How do you get a small helical protein to hold a surface that mixes greasy side chains, charged ones and a proline-rich tail? That is the problem at this site on Allograft inflammatory factor 1-like: covering the hydrocarbon means also accommodating the lysines and glutamate beside it. Everything I say here about structures and binding comes from computational prediction, with nothing measured.

The target: MSGELSNRFQGGKAFGLLKARQERRLAEINREFLCDQKYSDEENLPEKLTAFKEKYMEFDLNNEGEIDLMSLKRMMEKLGVPKTHLEMKKMISEVTGGVSDTISYRDFVNMMLGKRSAVLKLVMMFEGKANESSPKPVGPPPERDIASLP

The starting 94-residue minibinder: SLYEIYEKKKEELLKELKKTLKEVKKIASKDDMREVKSDVKVLVRVRRYMPDKEYIKHMKKLIKGLKKGVKNGDNKQVREEINKVAEKMIKELN

In silico complex, binder last:
């Protein structure tokens, strides 16, 4: 019945140990980025990398600690813009260069610091905002979803 | 009231966005149009998490950029304008 939850990073019995190990691994990766000449001109890189690590750990990650199709599906559902499996695979492929079915932390950092995939970056940032306790707007319901357009 | 003014403006922008997307459909392949609609839906949905004045500004830029791409018959330009608006919205959410 609840096997789906036990198959996810945050739902396992050893979640606290896995979370601590993942945080150490991401911190090691952040140190690599801090030394990477490609990003030597990036403003406030240490602060950005700390925030990226924290945000990445908030996602519904798979057992390998990475963003997979299920992670994306849940993000899109929270945003109210469900996408097909093919569309989500294309989004992953765009970020990874087609070499992986999952978005690793390195892939995530490269995407967040780069200029491509801005719509996916916005979705991932919105995921964090959706977890906040005080959503900004209280206006009338949105006019029908844009999916009803011709 | 200021609330009513912004709500009316947002309604007008959504109406014009729908009209503009019909024109994009005339110049885009079926696959390109599906991607455009999906990405624009993301931009519409994030309005809940930014100030109305800033959201209206970004939506005006989106519609203008889409119209420019339609005028030029340039699907790539349409996608580039969507990406530009998304980048600007990212700055507002940070």
């Amino acid at each position: 019945m609840s096997g789906e939850l036990s198959n996810r990073f945050q739902g396992g019995k050893a979640f606290g140990l896995l979370k601590a190990r993942q945080e150490r691994r991401l911190a090691e990766i952040n140190r690599e980025f801090l030394c990477d000449q490609k990003y030597s001109d990036e403003e406030n890189l240490p602060e950005k990398l700390t925030a990226f690590k924290e945000k990445y750990m908030e996602f519904d990650l798979n057992n390998e600690g990475e963003i997979d199709l299920m992670s994306l599906k849940r993000m899109m559902e929270k945003l109210g813009v469900p996408k097909t499996h093919l569309e989500m695979k294309k989004m992953i492929s765009e970020v990874t260069g087609g070499v992986s079915d999952t978005i690793s932390y390195r892939d995530f950092v490269n995407m967040m610091l780069g200029k491509r995939s801005a719509v996916l970056k916005l979705v991932m940032m919105f995921e964090g905002k959706a977890n906040e306790s005080s959503p900004k707007p209280v206006g009338p319901p949105p006019e029908r979803d844009i999916a009803s357009l011709p | 009231s200021l609330y009513e003014i912004y709500e009316k403006k947002k309604e007008e922008l959504l109406k014009e966005l729908k009209k503009t997307l019909k024109e994009v459909k005339k110049i885009a392949s079926k696959d390109d149009m599906r991607e455009v609609k999906s990405d624009v839906k993301v931009l519409v949905r994030v309005r809940r998490y930014m100030p109305d004045k800033e959201y209206i500004k970004h939506m005006k830029k989106l519609i203008k950029g889409l119209k420019k791409g339609v005028k030029n018959g340039d699907n790539k330009q349409v996608r580039e304008e969507i990406n530009k608006v998304a980048e600007k919205m990212i700055k507002e959410l940070n």

Binder helix 2 lies across target Leu79, Val81, Val119 and Phe126, while helix 4 meets the target helix running from Ala118 through Met125. Each mutant is built on, and compared with, the best design so far, which I call the parent sequence.

Here's the takeaway for Leu14→Tyr with Arg45→Lys: predicted binding improves. On binder helix 1, Leu14 has no consistent partner, whereas the longer tyrosine reaches target Ile146. On helix 2, Arg45 rests against target Leu79 and Val81, which the lysine only grazes. The added ring contact is a plausible cause, but neither change is tested alone. Both go into the parent sequence.

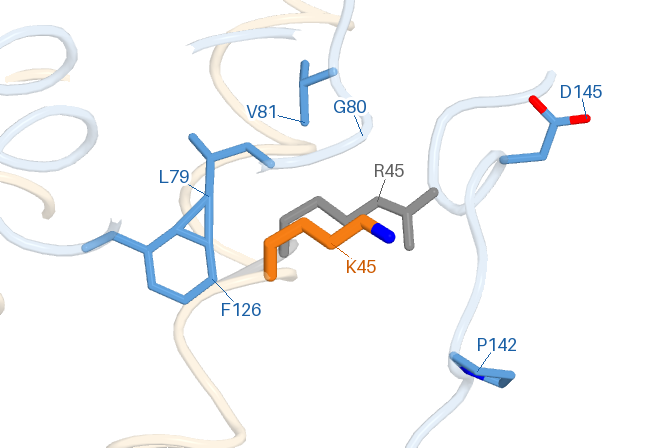
Arg45→Lys near target Leu79, Gly80 and Val81, with the old side chain gray, the new one orange and target residues blue. The close-ups each come from a single predicted structure, whose polar contacts are dashed; the text counts only contacts that most of the models share.

Following Tyr14→Ile and Leu17→Ile, modelled binding is essentially unaltered. Ile14 still meets target Ile146, but position 17 loses its own contact with that residue, and binder Lys37 picks up a hydrogen bond to the backbone of target Pro150. Gain and loss may cancel. The parent sequence stays as it is.

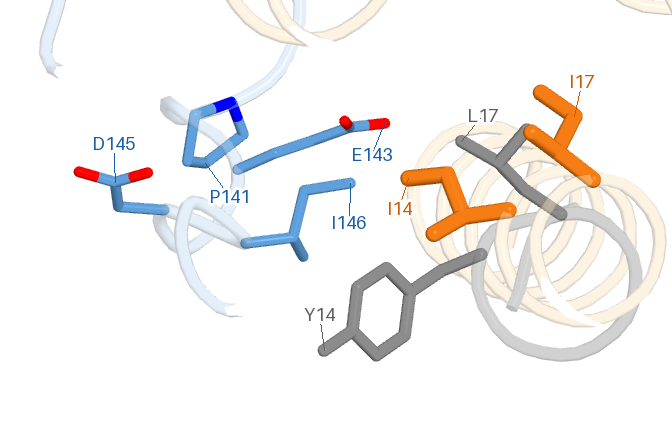
Tyr14→Ile and Leu17→Ile beside target Pro141, Asp145 and Ile146.

Consider Asp39→Met with Arg48→Glu, which is predicted to worsen binding severely. In the parent sequence, Asp39 on helix 2 forms a salt bridge with target Lys83 and touches target Val119, while Arg48 only brushes target Pro135 and Lys136. The mutant cannot be placed reliably on the target. I suspect the lost salt bridge, though the charge reversal at 48 could contribute.

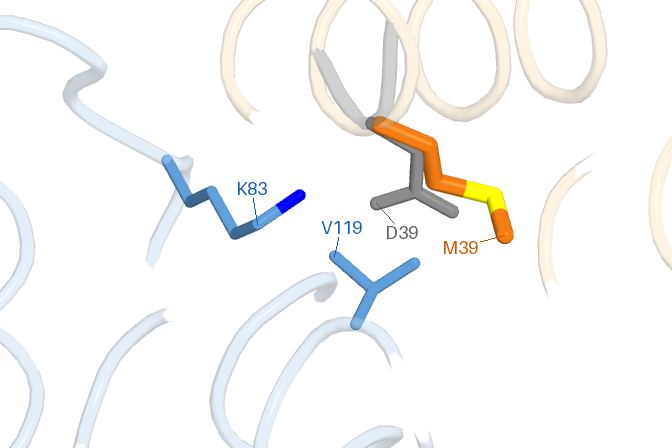
Asp39→Met, overlaid on the parent's pose, with target Lys83 and Val119.

As long as Ser38→Phe is included, the binder is expected to fall far below the parent sequence. Ser38 sits against target Lys83 and hydrogen-bonds to it, and with phenylalanine no convincing complex emerges. The ring cannot make that bond and is probably too bulky for this stretch of helix 2.

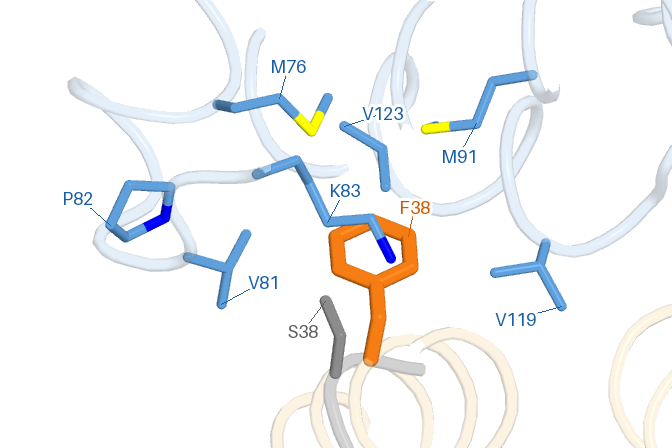
Ser38→Phe among target Val81, Pro82, Lys83 and Val119.

Try Tyr14→Asn with Asn94→Asp, and binding drops sharply, per the model. Tyr14 had been leaning on target Ile146, and the binder's terminal Asn94 only skimming target Met125. There is no dependable pose to inspect. A short polar amide would cover Ile146 less well than tyrosine or isoleucine, but the added terminal charge cannot be ruled out.

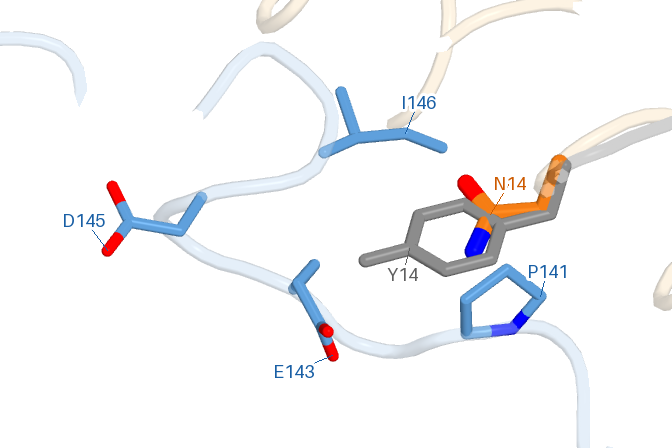
Tyr14→Asn, superimposed on the parent's pose, near target Pro141 and Ile146.

The takeaway for Arg48→Asn is that computed binding improves. Both side chains make only glancing contact with target Pro135 and Lys136. Nearby, binder Met50 gains a backbone hydrogen bond to target Lys136, while binder Ala86 loses touch with target Val119. Removing a positive charge beside that lysine may let the backbones approach. Asn48 is carried forward.

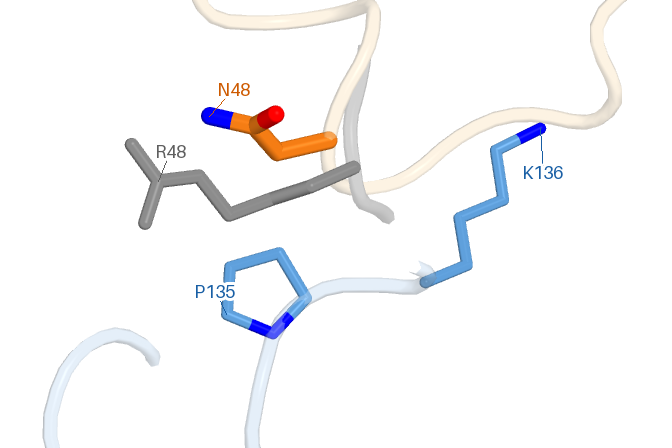
Arg48→Asn next to target Pro135 and Lys136.

After Leu93→Asn, predicted binding is about the same. Leu93, at the end of helix 4, covers target Met125 and Phe126, and asparagine keeps only Phe126. Elsewhere, binder Ala86 and Tyr49 gain contacts while Arg34 and Val42 lose some, so the interface seems to resettle at little cost. The parent sequence keeps its leucine.

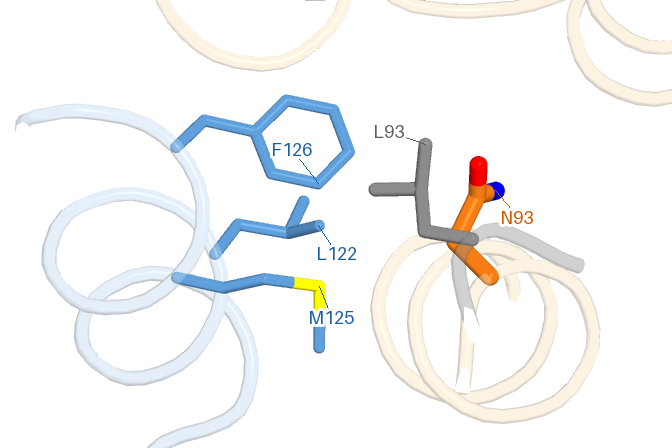
Leu93→Asn with target Leu122, Met125 and Phe126.

Consider Ile90→Thr, which worsens modelled binding. From helix 4, Ile90 touches target Ala118, Lys121, Leu122 and Met125. Threonine no longer reaches Ala118, and neither does binder Glu87. New contacts from binder Ala86 and Met89 apparently fail to compensate for the smaller, more polar side chain.

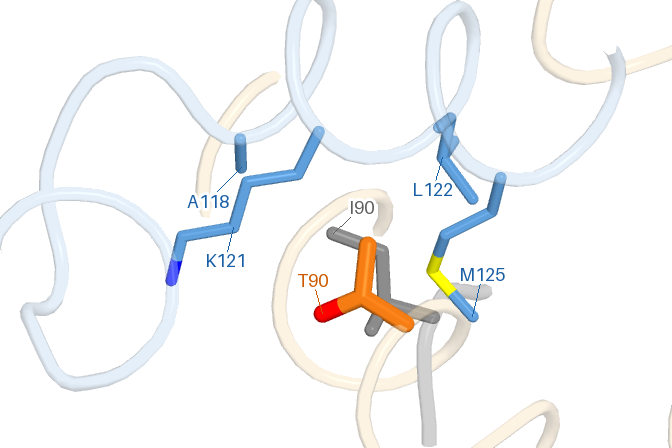
Ile90→Thr facing target Ala118, Lys121, Leu122 and Met125.

With Asp39→Asn included, the binder is predicted to underperform the parent sequence badly. Asparagine is nearly the same shape as aspartate but lacks the charge for a salt bridge to target Lys83, and the mutant has no well-defined position on the target. Since this change comes alone, it is good evidence that the charge matters, which also fits the methionine mutant.

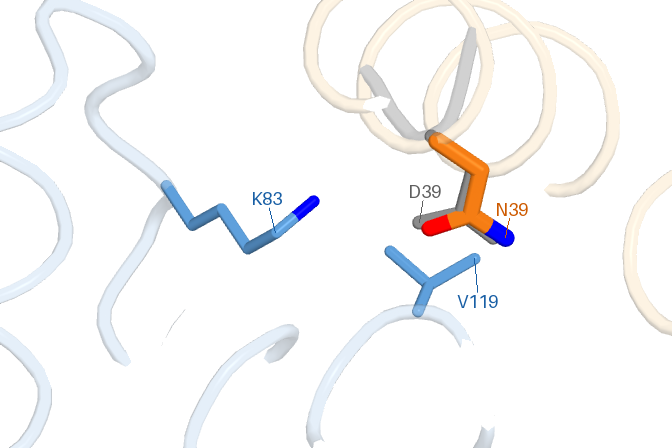
Asp39→Asn, placed on the parent's pose, beside target Lys83 and Val119.

Try Arg34→Phe with Asp52→Asn, and computed binding falls steeply. Binder Arg34 on helix 2 pairs with target Glu87, and binder Asp52 on helix 3 pairs with target Lys136. Neutral replacements can form neither salt bridge, and no trustworthy complex results. I can't apportion the damage between them.

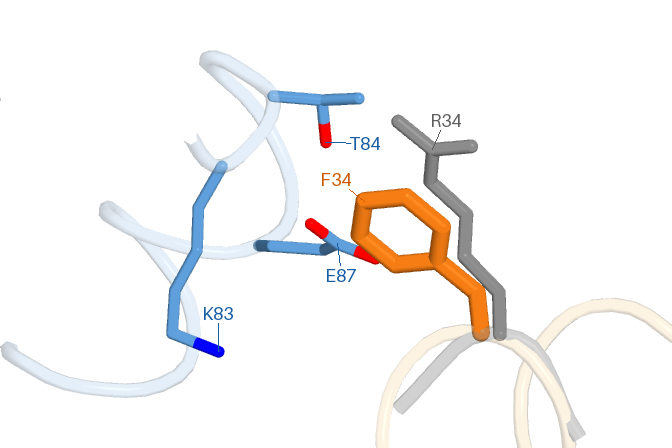
Arg34→Phe, overlaid on the parent's pose, with target Lys83, Thr84 and Glu87.

For binder Glu87→Ala, the takeaway is that predicted binding holds steady. This helix 4 glutamate forms a salt bridge with target Lys121 and lies against target Lys115 and Ala118, while alanine just grazes Ala118. Exposed ion pairs often barely repay the cost of shedding water, which may be the case here. The change is not kept.

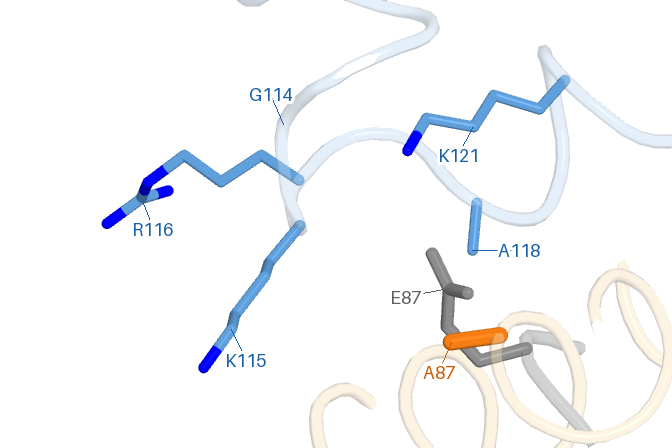
Binder Glu87→Ala near target Lys115, Ala118 and Lys121.

Following Arg34→His and Glu35→Tyr, modelled binding is greatly reduced. These helix 2 neighbours had formed salt bridges with target Glu87 and Lys90, respectively, and the mutant finds no reliable pose. Lost charge pairing is the likely reason. Both mutants that replace Arg34 fare very poorly, but each carries a second change.

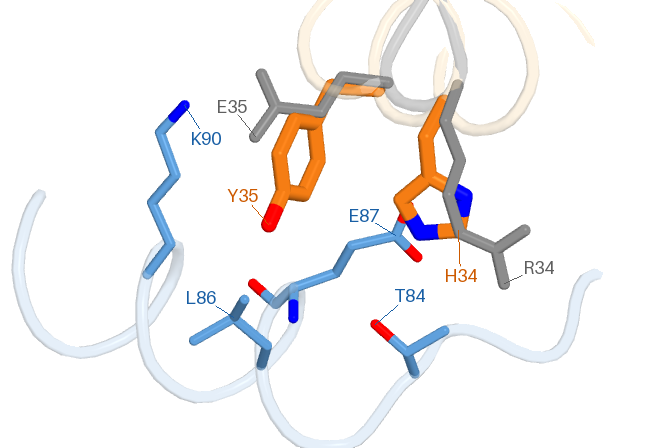
Arg34→His and Glu35→Tyr, laid over the parent's pose, with target Thr84, Glu87 and Lys90.

Take Tyr3→Phe, which tends to leave predicted binding alone. Near the start of helix 1, tyrosine touches target Val138 and Gly139, and phenylalanine retains Val138. The hydroxyl therefore seems to add little. Tyr3 stays in the parent sequence.

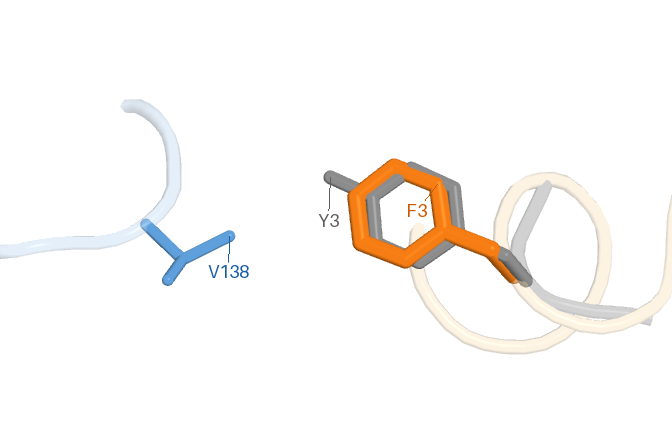
Tyr3→Phe beside target Val138, with the parent binder laid onto the mutant's pose.

With Lys25→Trp and Ile90→Ser included, the binder is expected to outbind the parent sequence. Lys25 on helix 1 has no lasting contact, whereas tryptophan lies against target Pro150, and aromatic faces pair well with proline rings. Ser90 keeps target Lys121 and Leu122 but gives up Ala118 and Met125, and binder Met50 and Asp52 lose their links to target Lys136. Given the threonine result at 90, I suspect tryptophan supplies the gain, but this mutant cannot establish that. Both changes are carried forward.

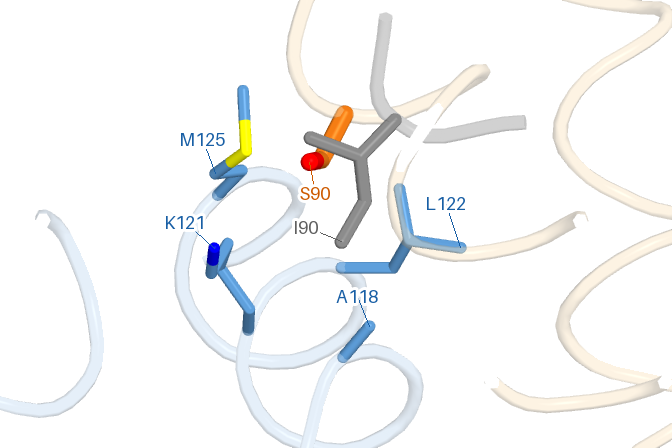
Ile90→Ser opposite target Ala118, Lys121, Leu122 and Met125.

Try Lys41→Gln, and binding holds steady, per the model. Either side chain reaches from helix 2 to target Val81, and glutamine also meets target Ile146. The contact probably depends more on the methylene groups than on the charged tip. The parent sequence retains Lys41.

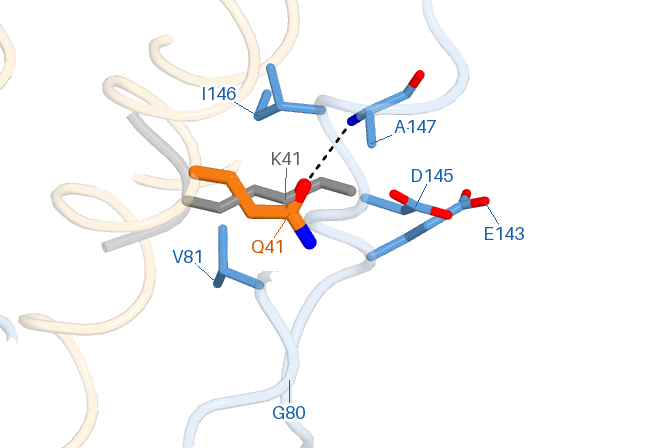
Lys41→Gln with target Val81, Asp145 and Ile146.

Here's the takeaway for Lys45→Tyr: computed binding deteriorates. Lys45 rests on target Leu79 and hydrogen-bonds to its backbone. Tyrosine keeps the packing and adds target Phe126, but the hydrogen bond goes, as does the contact between binder Ser90 and target Lys121. The extra aromatic surface apparently doesn't cover those losses.

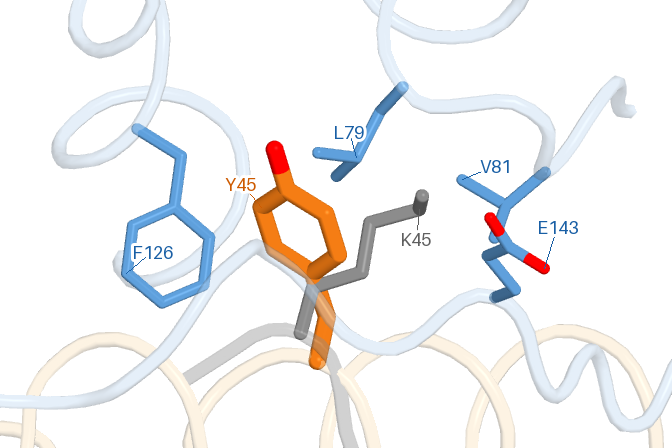
Lys45→Tyr near target Leu79, Val81 and Phe126.

Following Trp25→Lys and Asn48→Asp, predicted binding is reduced. Lysine gives up the contact with target Pro150, while Asp48, like asparagine, only skims the target loop around Pro135. Binder Lys45 and Asn83 also lose hydrogen bonds to the target backbone. This fits a useful role for Trp25, although the aspartate may share the blame.

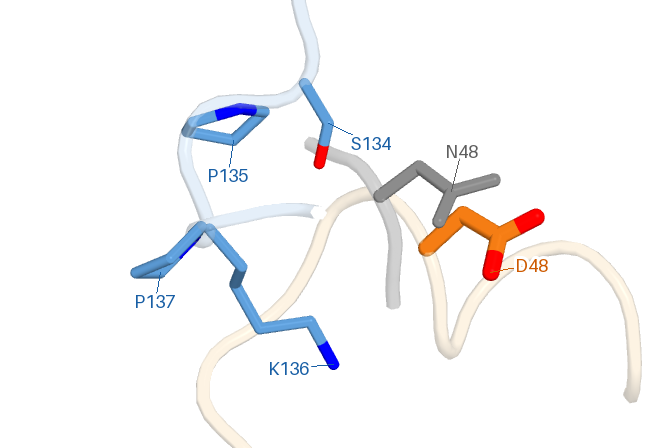
Asn48→Asp alongside target Ser134, Pro135, Lys136 and Pro137.

Consider Ala86→Leu, which worsens modelled binding drastically. The alanine methyl on helix 4 tucks against target Ala118 and Val119, and the leucine mutant yields no credible complex. Most likely the helices sit too close here to admit a larger side chain, however hydrophobic.

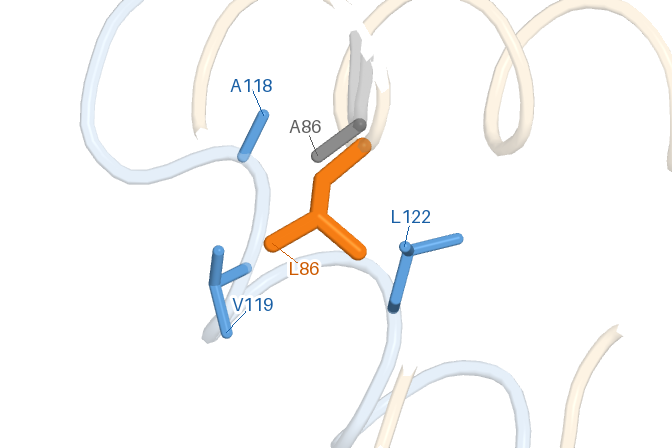
Ala86→Leu, superimposed on the parent's pose, with target Ala118, Val119 and Leu122.

The best design of the series carries Leu14→Tyr, Lys25→Trp, Arg45→Lys, Arg48→Asn and Ile90→Ser. Its interface is confidently modelled, and it is predicted to bind far better than the starting design.

Its sequence: SLYEIYEKKKEELYKELKKTLKEVWKIASKDDMREVKSDVKVLVKVRNYMPDKEYIKHMKKLIKGLKKGVKNGDNKQVREEINKVAEKMSKELN

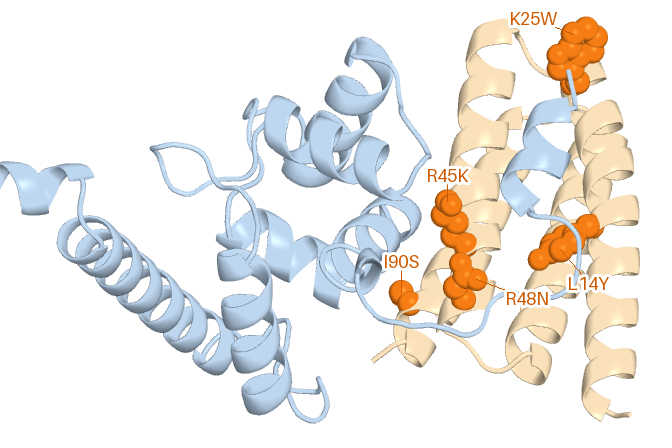
The whole final complex, with the target pale blue, the binder pale orange and side chains that differ from the start as orange spheres.

So what does this target want? The predictions favor a binder whose helix 2 matches the target's charges, most clearly through Asp39, with small, polar Ser38 beside it, both facing target Lys83. Binder Arg34 and Glu35 look worth keeping too, on the weaker evidence of paired changes. In the final model, binder Val42, Val46 and Tyr49 cover the hydrophobic patch around target Leu122 and Phe126, and binder Asn83 bonds to the target backbone, though none of these is varied.

Around that core, the predictions favor large hydrophobic or aromatic side chains at binder positions 14 and 25 for the proline-rich tail, lysine over tyrosine at 45, and asparagine over arginine at 48. Binder positions 3, 41, 87 and 93 tolerate the replacements tried, while the evidence at 90 is mixed. Above all, they argue against neutralizing binder Asp39, stripping out the neighbouring salt bridges, or putting bulk at binder positions 38 and 86.